User: The target is threonylcarbamoyl-AMP synthase from Gammaproteobacteria.

Target sequence: MARLTRDVQHAAAMIRGGGLVAYPTEAVFGLGCDPRNELAVHRLLTAKHRLPDKGLILIAADFSQLAPFLRPVEATLQARAMATWPGPVTWLWPCRPDVPRWLTGDRDVLAVRMTDHPLAADLCHQAGRALVSTSANRSGEPPARDAHTVQQTLGKLLDTILEGDTGGRDKPSEIRDLVTGDIVRDG

Starting minibinder: MSEEEEEEEEEEERDKLIDKMLLIIFKAYLKGKKTSEIKKLLKKEFKDNEDLVDELFDEYDKYFEE

The predicted pose of the binder on its target:
């Protein structure tokens, strides 16, 4: 079973050590890990029964945590994304060539968001990095909205569950392609 | 053994098999193989479980799910 804790520094240390951590986000509990840790990402995908070609979202506390993954874009596009952040908009952003394929999937863009959820942001800050963020549920199953549900459904597969309340949104973030402007998912 | 215990045991065996498949998928994907190529490899490796392979590749996952 996973360790339940309110200690953000403990959860952040777990992330840095390649662990799997569940944590609250704006709508549901997220499941995350260090995006550059191959074994951690494999464990995460295995826990979800998720294939690696679909890609994974990164959340961050500030843009500096995302910038190492991202190609620079025109100032107008940069400003467009920044105007929605912190907030519930995920941008598909051109990625650097060294970004692992488990993050981008079969695309050359990376899905990124600067979260305004205080605990999720604090976790990114304390971990010193952007985090993988996906719903805390097995593929095809409903997402979890509290730590107890995460423990009951995924607790044997996780290292830590960060206790806290979700942000009260009913819907996941909007997803838009930064360059084309296409809406991939309405928020 | 009750019917409930048998169902739990079958689900655990199914999950262990899926875990083995997901490891193969992950490694092949990182080597640059396409999803269709990986599916064919799995069907060859897991001849007695081709239906499970089809199910795993047909399960609904949204691109960049959160």
């Amino acid at each position: 079973m996973a360790r339940l804790t309110r200690d953000v520094q403990h959860a952040a240390a777990m992330i840095r050590g390649g662990g799997l951590v569940a944590y609250p986000t704006e709508a549901v509990f997220g499941l995350g890990c260090d995006p550059r840790n191959e074994l951690a990402v494999h464990r995460l995908l295995t826990a979800k029964h998720r294939l690696p070609d679909k890609g994974l979202i990164l959340i961050a506390a500030d843009f500096s945590q995302l910038a190492p993954f991202l190609r620079p874009v025109e100032a107008t596009l940069q400003a467009r994304a920044m105007a929605t952040w912190p907030g519930p908009v995920t941008w598909l952003w051109p990625c650097r060539p060294d970004v692992p394929r488990w993050l981008t999937g079969d695309r050359d863009v990376l899905a990124v968001r600067m979260t305004d959820h205080p605990l999720a942001a604090d976790l990114c800050h304390q971990a010193g990095r952007a985090l993988v963020s996906t719903s805390a549920n097995r593929s095809g199953e409903p997402p979890a909205r509290d730590a107890h549900t995460v423990q009951q459904t995924l607790g044997k597969l996780l290292d830590t569950i960060l206790e806290g309340d979700t942000g009260g949104r009913d819907k996941p973030s909007e997803i838009r392609d930064l360059v084309t402007g296409d809406i991939v998912r309405d928020g | 053994m009750s019917e409930e215990e048998e169902e739990e045991e079958e689900e655990e065996e199914r999950d262990k098999l899926i875990d083995k498949m997901l490891l193969i998928i992950f490694k092949a994907y990182l080597k640059g193989k396409k999803t269709s190529e990986i599916k064919k490899l799995l069907k060859k490796e897991f001849k007695d479980n081709e239906d499970l392979v089809d199910e795993l590749f047909d399960e609904y996952d949204k691109y960049f799910e959160e």

All structures and binding outcomes here are computational predictions, not assay results.

What does the binder mutation Y63L do?

Model: Tyr63, in the binder's C-terminal tail, lies against the target's Lys54 and Arg107. The variant ranks about level with the starting design, which remains the parent sequence. Leucine keeps the Arg107 contact and its backbone hydrogen-bonds to target Arg50, so the ring seems dispensable.

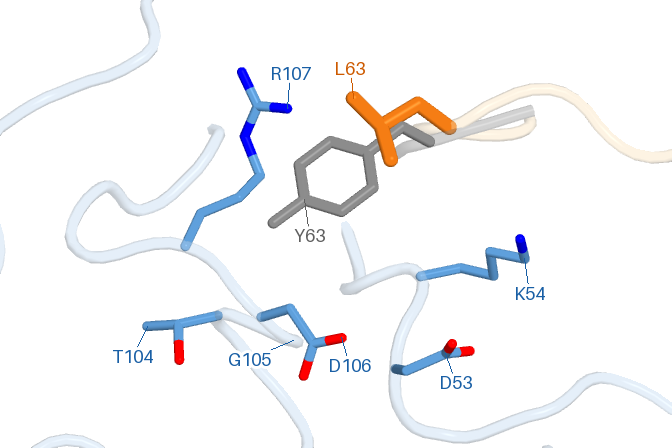
Y63L beside Lys54 and Arg107, with the old side chain gray, the new one orange and target residues blue. Each close-up shows one of several predicted models, with close polar atoms joined by dashes; the discussion ignores those that don't recur across predictions.

User: What about I18Y?

Model: Ile18, in helix 1, rests on target His49. Predicted binding is essentially unchanged, and the mutation is not kept. Tyrosine meets the same histidine, its extra bulk finding no new partner.

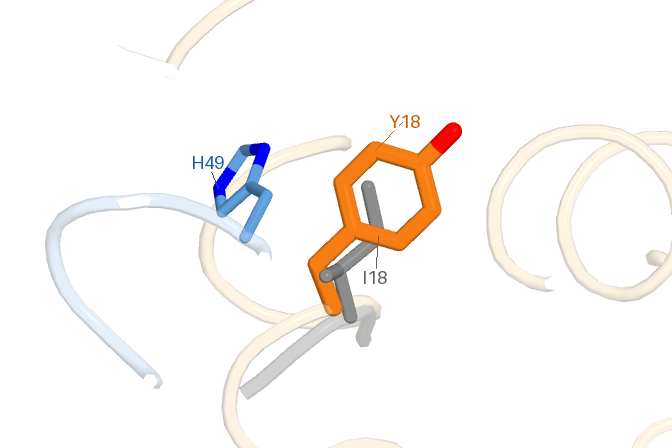
I18Y beside target His49.

User: And D61S?

Model: The tail's Asp61 hydrogen-bonds to target Ser139. This variant is a poorer predicted binder. Serine touches target Lys54 instead, and binder Tyr29 loses two hydrogen bonds. These losses may outweigh new bonds from binder Glu65 to target Lys48 and Ser139.

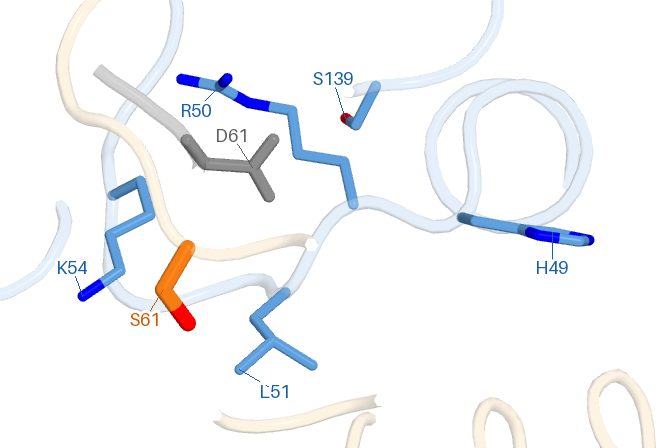
D61S near target Lys54 and Ser139.

User: What happens with E66H?

Model: The binder's terminal Glu66 forms salt bridges with target Arg113 and Arg185 and hydrogen-bonds to Ser173. The modelled interface deteriorates. Histidine bonds to target Thr25 and Ser133 but loses both salt bridges, probably a poor trade beside two positive charges.

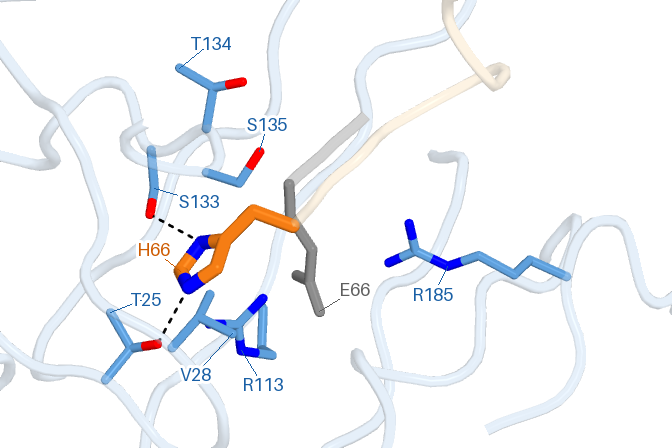
E66H among target Thr25, Arg113, Ser133 and Arg185.

User: How do Y29F, L56V, K62Y and F64Y fare together?

Model: Binder Tyr29 hydrogen-bonds to target Arg101 and Asp106, Leu56 and Lys62 only graze the target, and Phe64 sits against target Leu92, Val109 and Ala111. The variant ranks higher and becomes the parent sequence.

Phe29 stays against target Pro52 and Arg101 without the hydroxyl, while Val56 remains peripheral. Tyr62's backbone bonds to target Arg50. Tyr64 reaches target Ile57 and Ile175, and its backbone bonds to Lys54 and Arg185. A better anchored tail may explain the gain, but no single mutation can be credited.

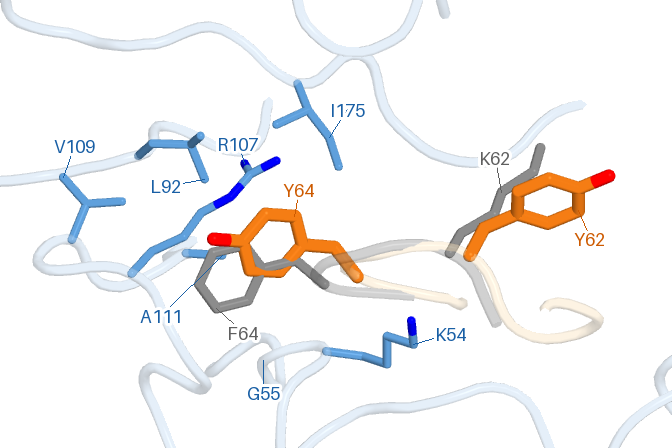
F64Y and K62Y with target Lys54, Leu92 and Ile175.

User: What about D15I, L30Y, E59D and D61E?

Model: Binder Asp15 and Glu59 form salt bridges with target Arg138 and Lys54, respectively. Leu30 touches target Glu38 and Trp102, and Asp61 bonds to target Ser139. The combination is predicted to destabilize the complex greatly.

Tyr30 and Asp59 keep their partners, but Ile15 has no steady contact, Glu61 pairs with target Arg50, and Tyr64 loses its backbone bond to target Lys54. The lost polar links are plausible causes.

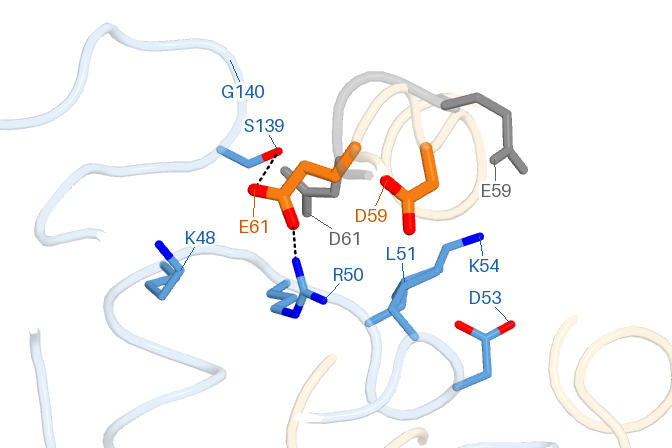
D61E and E59D near target Arg50, Lys54 and Ser139.

User: And F29L alone?

Model: Phe29, in helix 1, covers target Pro52, Asp53, Arg101, Gly105 and Asp106. The variant ranks far lower. Leucine no longer reaches Gly105 or Asp106, and the backbone bond to Arg101 disappears, suggesting that this patch needs a broad aromatic ring.

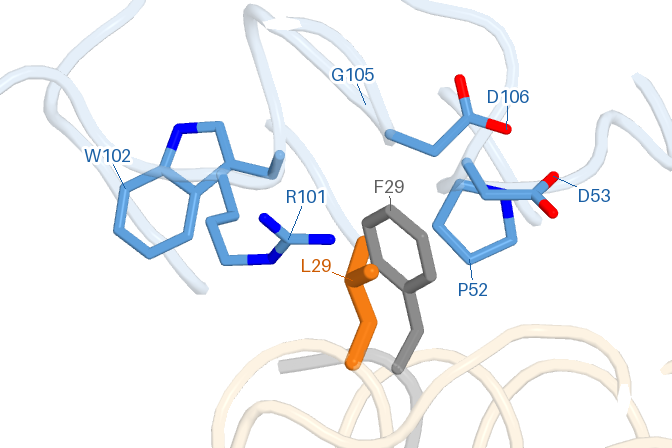
F29L with target Pro52, Arg101, Gly105 and Asp106.

User: What do F26Y, D61E, Y64G and E66Q do?

Model: Binder Phe26 nestles among target Glu38, His42, Leu45 and Trp102. In the tail, Asp61 bonds to target Ser139, Tyr64 covers the target's Leu92 patch, and Glu66 holds both arginines. The ranking hardly moves, so the parent sequence stays.

Tyr26 adds a bond to target Glu38's backbone, and Gln66 swaps the salt bridges for bonds to target Thr25 and Ser133. Glu61 makes little contact, and Gly64 gives up the ring's packing. Gains may offset losses, or those tail side chains may matter less than their contacts suggest.

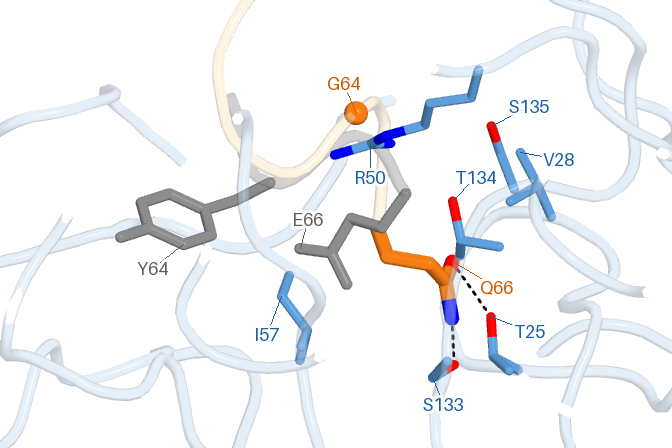
E66Q and Y64G with target Thr25, Ile57 and Ser133.

User: How about L22H, F26L, V56Y and E66N?

Model: Binder Leu22 rests on target Thr46 and His49, Phe26 reaches target Trp102, Val56 brushes target Leu51, and Glu66 pairs with the arginines. This is a much poorer predicted binder.

Tyr56 gains packing against target His49 and Leu51, but His22 leaves His49, Leu26 loses target Glu38, Leu45 and Trp102, and Asn66 lacks the salt bridges. Thinner hydrophobic packing along helix 1 may contribute.

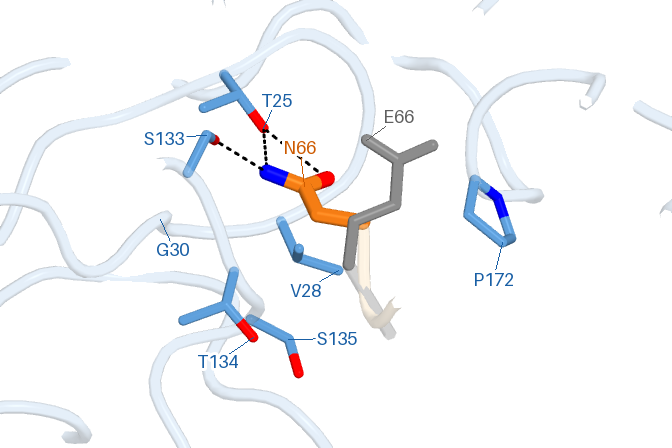
E66N near target Thr25, Ser133 and Thr134.

User: What does Y60N do?

Model: Tyr60, in helix 3, only skims target Ser139 and Gly140. The modelled interface improves, and this variant becomes the parent sequence. Asn60 hydrogen-bonds to the target's Arg50, Ser139 and the backbone of His49 and Leu51, while its own backbone bonds to Lys54. A small amide that both donates and accepts hydrogen bonds apparently fits this loop better than a bulky ring.

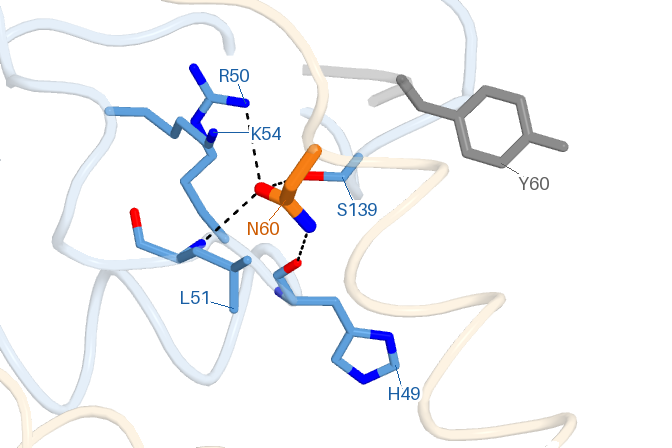
Y60N with target His49, Arg50, Leu51 and Ser139, the old binder overlaid on the new pose.

User: And L22M?

Model: Binder Leu22 contacts target Thr46 and His49. The variant is a comparable predicted binder and is not kept. Methionine retains both contacts and adds target Leu45, so a flexible hydrophobic chain seems an adequate substitute.

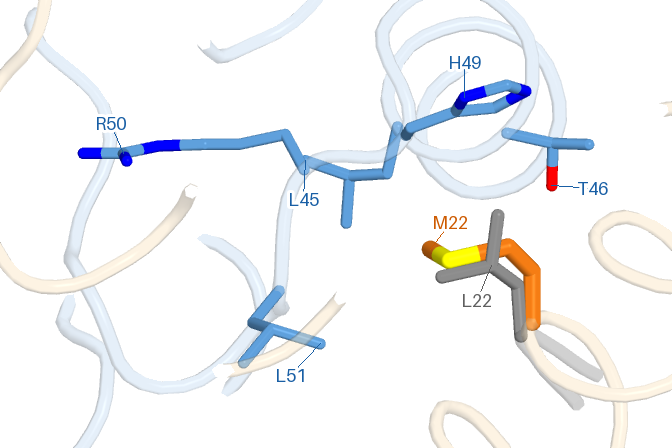
L22M beside target Leu45, Thr46 and His49.

User: What about L30M?

Model: Binder Leu30 lies against target Glu38 and Trp102. Predicted stability is about the same, leaving the parent sequence in place. Methionine keeps Trp102 and exchanges Glu38 for target Arg101, apparently an even trade.

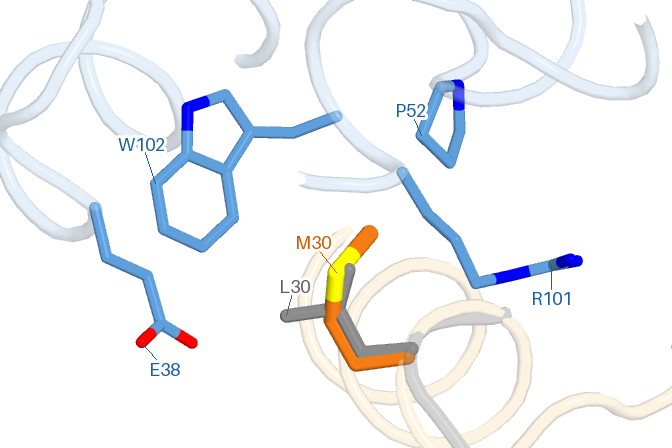
L30M with target Glu38, Arg101 and Trp102.

User: How do L22Y, V56F, E59Q and N60Y fare?

Model: Binder Leu22 touches target Thr46 and His49, Val56 and Glu59 make only glancing contact, and Asn60 holds its hydrogen-bond network. The modelled interface deteriorates sharply.

Tyr22 and Gln59 bond to the target's backbone, and Phe56 meets target His49 and Leu51, but Tyr60 scarcely reaches the target. Losing the asparagine network is a likely cause, though this variant does not isolate it.

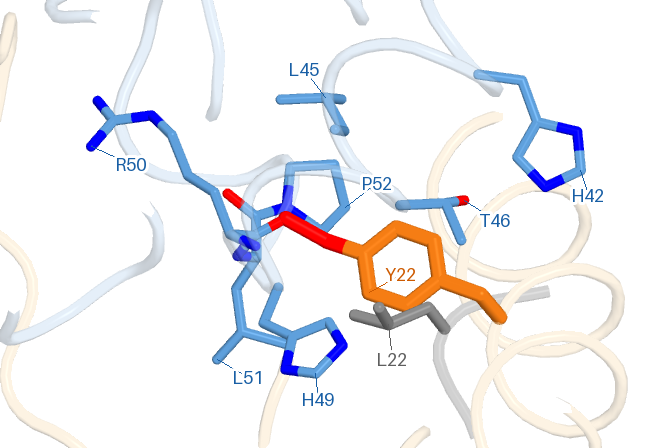
L22Y near target Leu45, Thr46 and Arg50.

User: What about L22N, F26G, Y64R and E66T?

Model: Binder Leu22 and Phe26 lie along the target helix bearing His42 and Thr46, while Tyr64 and Glu66 engage the target's Leu92 patch and arginines. The variant ranks far lower. No reliable binding pose emerges, so contacts cannot explain the result, though removing three large packing side chains could weaken helix and tail together.

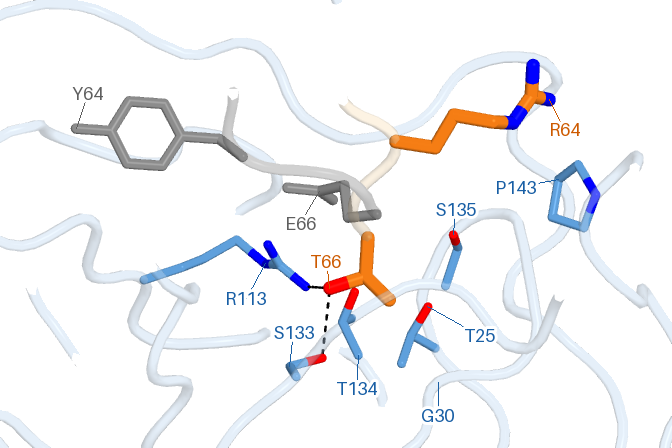
E66T and Y64R with target Thr25, Arg113 and Ser133.

User: And F26I, K33R, T35S and E65Y?

Model: Binder Phe26 spans target Glu38 and Trp102, Lys33 brushes target Arg101, Thr35 bonds to target Asp53, and Glu65 forms a salt bridge with target Lys48. These mutations are predicted to destabilize the complex severely.

Arg33 and Ser35 behave like their predecessors, but Ile26 loses Glu38 and Trp102. Tyr65 gives up the salt bridge for the patch that Tyr64 occupies in the parent sequence. The missing ring at 26, a shifted tail or both could be responsible.

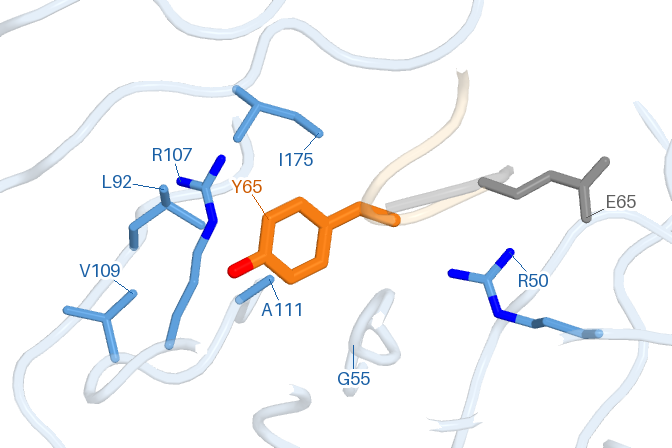
E65Y among target Gly55, Leu92, Arg107 and Ile175.

User: What does F57L do?

Model: Phe57, in helix 3, leans on target Leu51. The variant is a poorer predicted binder. Leucine hardly reaches Leu51, and binder Asn60 loses its bond to target Ser139, so the larger ring may help seat this helix.

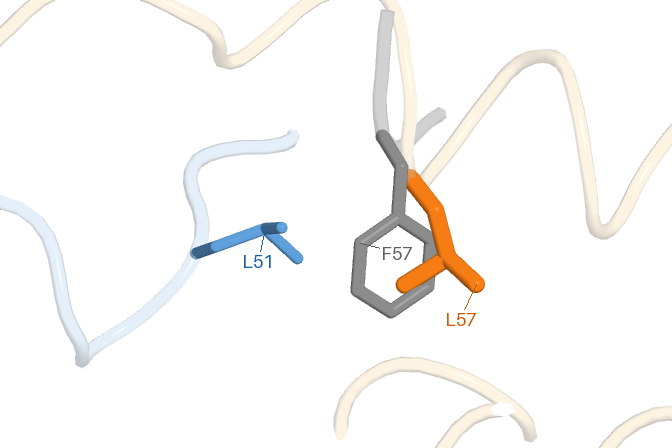
F57L beside target Leu51.

User: Which design ranks highest overall, and what does this target want?

Model: It carries Y29F, L56V, Y60N, K62Y and F64Y, and is a better predicted binder than the start, with a confidently modelled interface.

Final sequence: MSEEEEEEEEEEERDKLIDKMLLIIFKAFLKGKKTSEIKKLLKKEFKDNEDLVDEVFDENDYYYEE

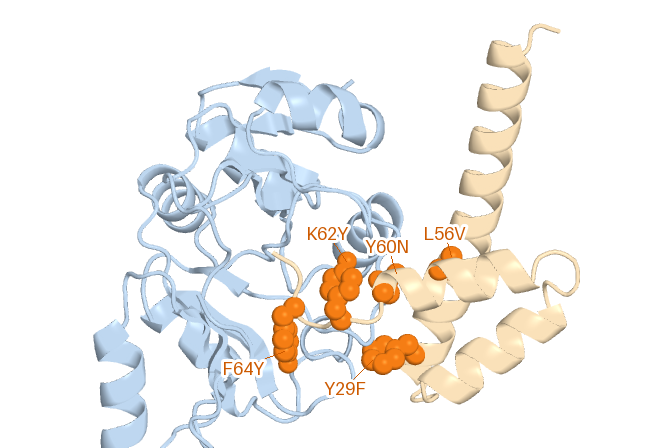
The final complex, with the target pale blue, the binder pale orange and side chains that differ from the start as orange spheres.

In helix 1, the predictions favor an aromatic ring at binder position 29, against target Pro52, Arg101 and Gly105. They probably favor one at 26 too, near target Trp102, though that evidence comes only from combined mutations. Leucine or methionine suits positions 22 and 30. In helix 3, they favor phenylalanine at 57 against target Leu51 and asparagine at 60 to hydrogen-bond with the surrounding loop.

In the tail, aspartate is preferred to serine at 61, and glutamate to histidine at 66, beside target Arg113 and Arg185. Tyr64 packs widely, yet one combination tolerates both Gly64 and Gln66. The predictions argue against shrinking the rings at 26, 29 and 57 to aliphatic side chains, putting a bulky ring at 60, or removing several polar anchors without compensating contacts.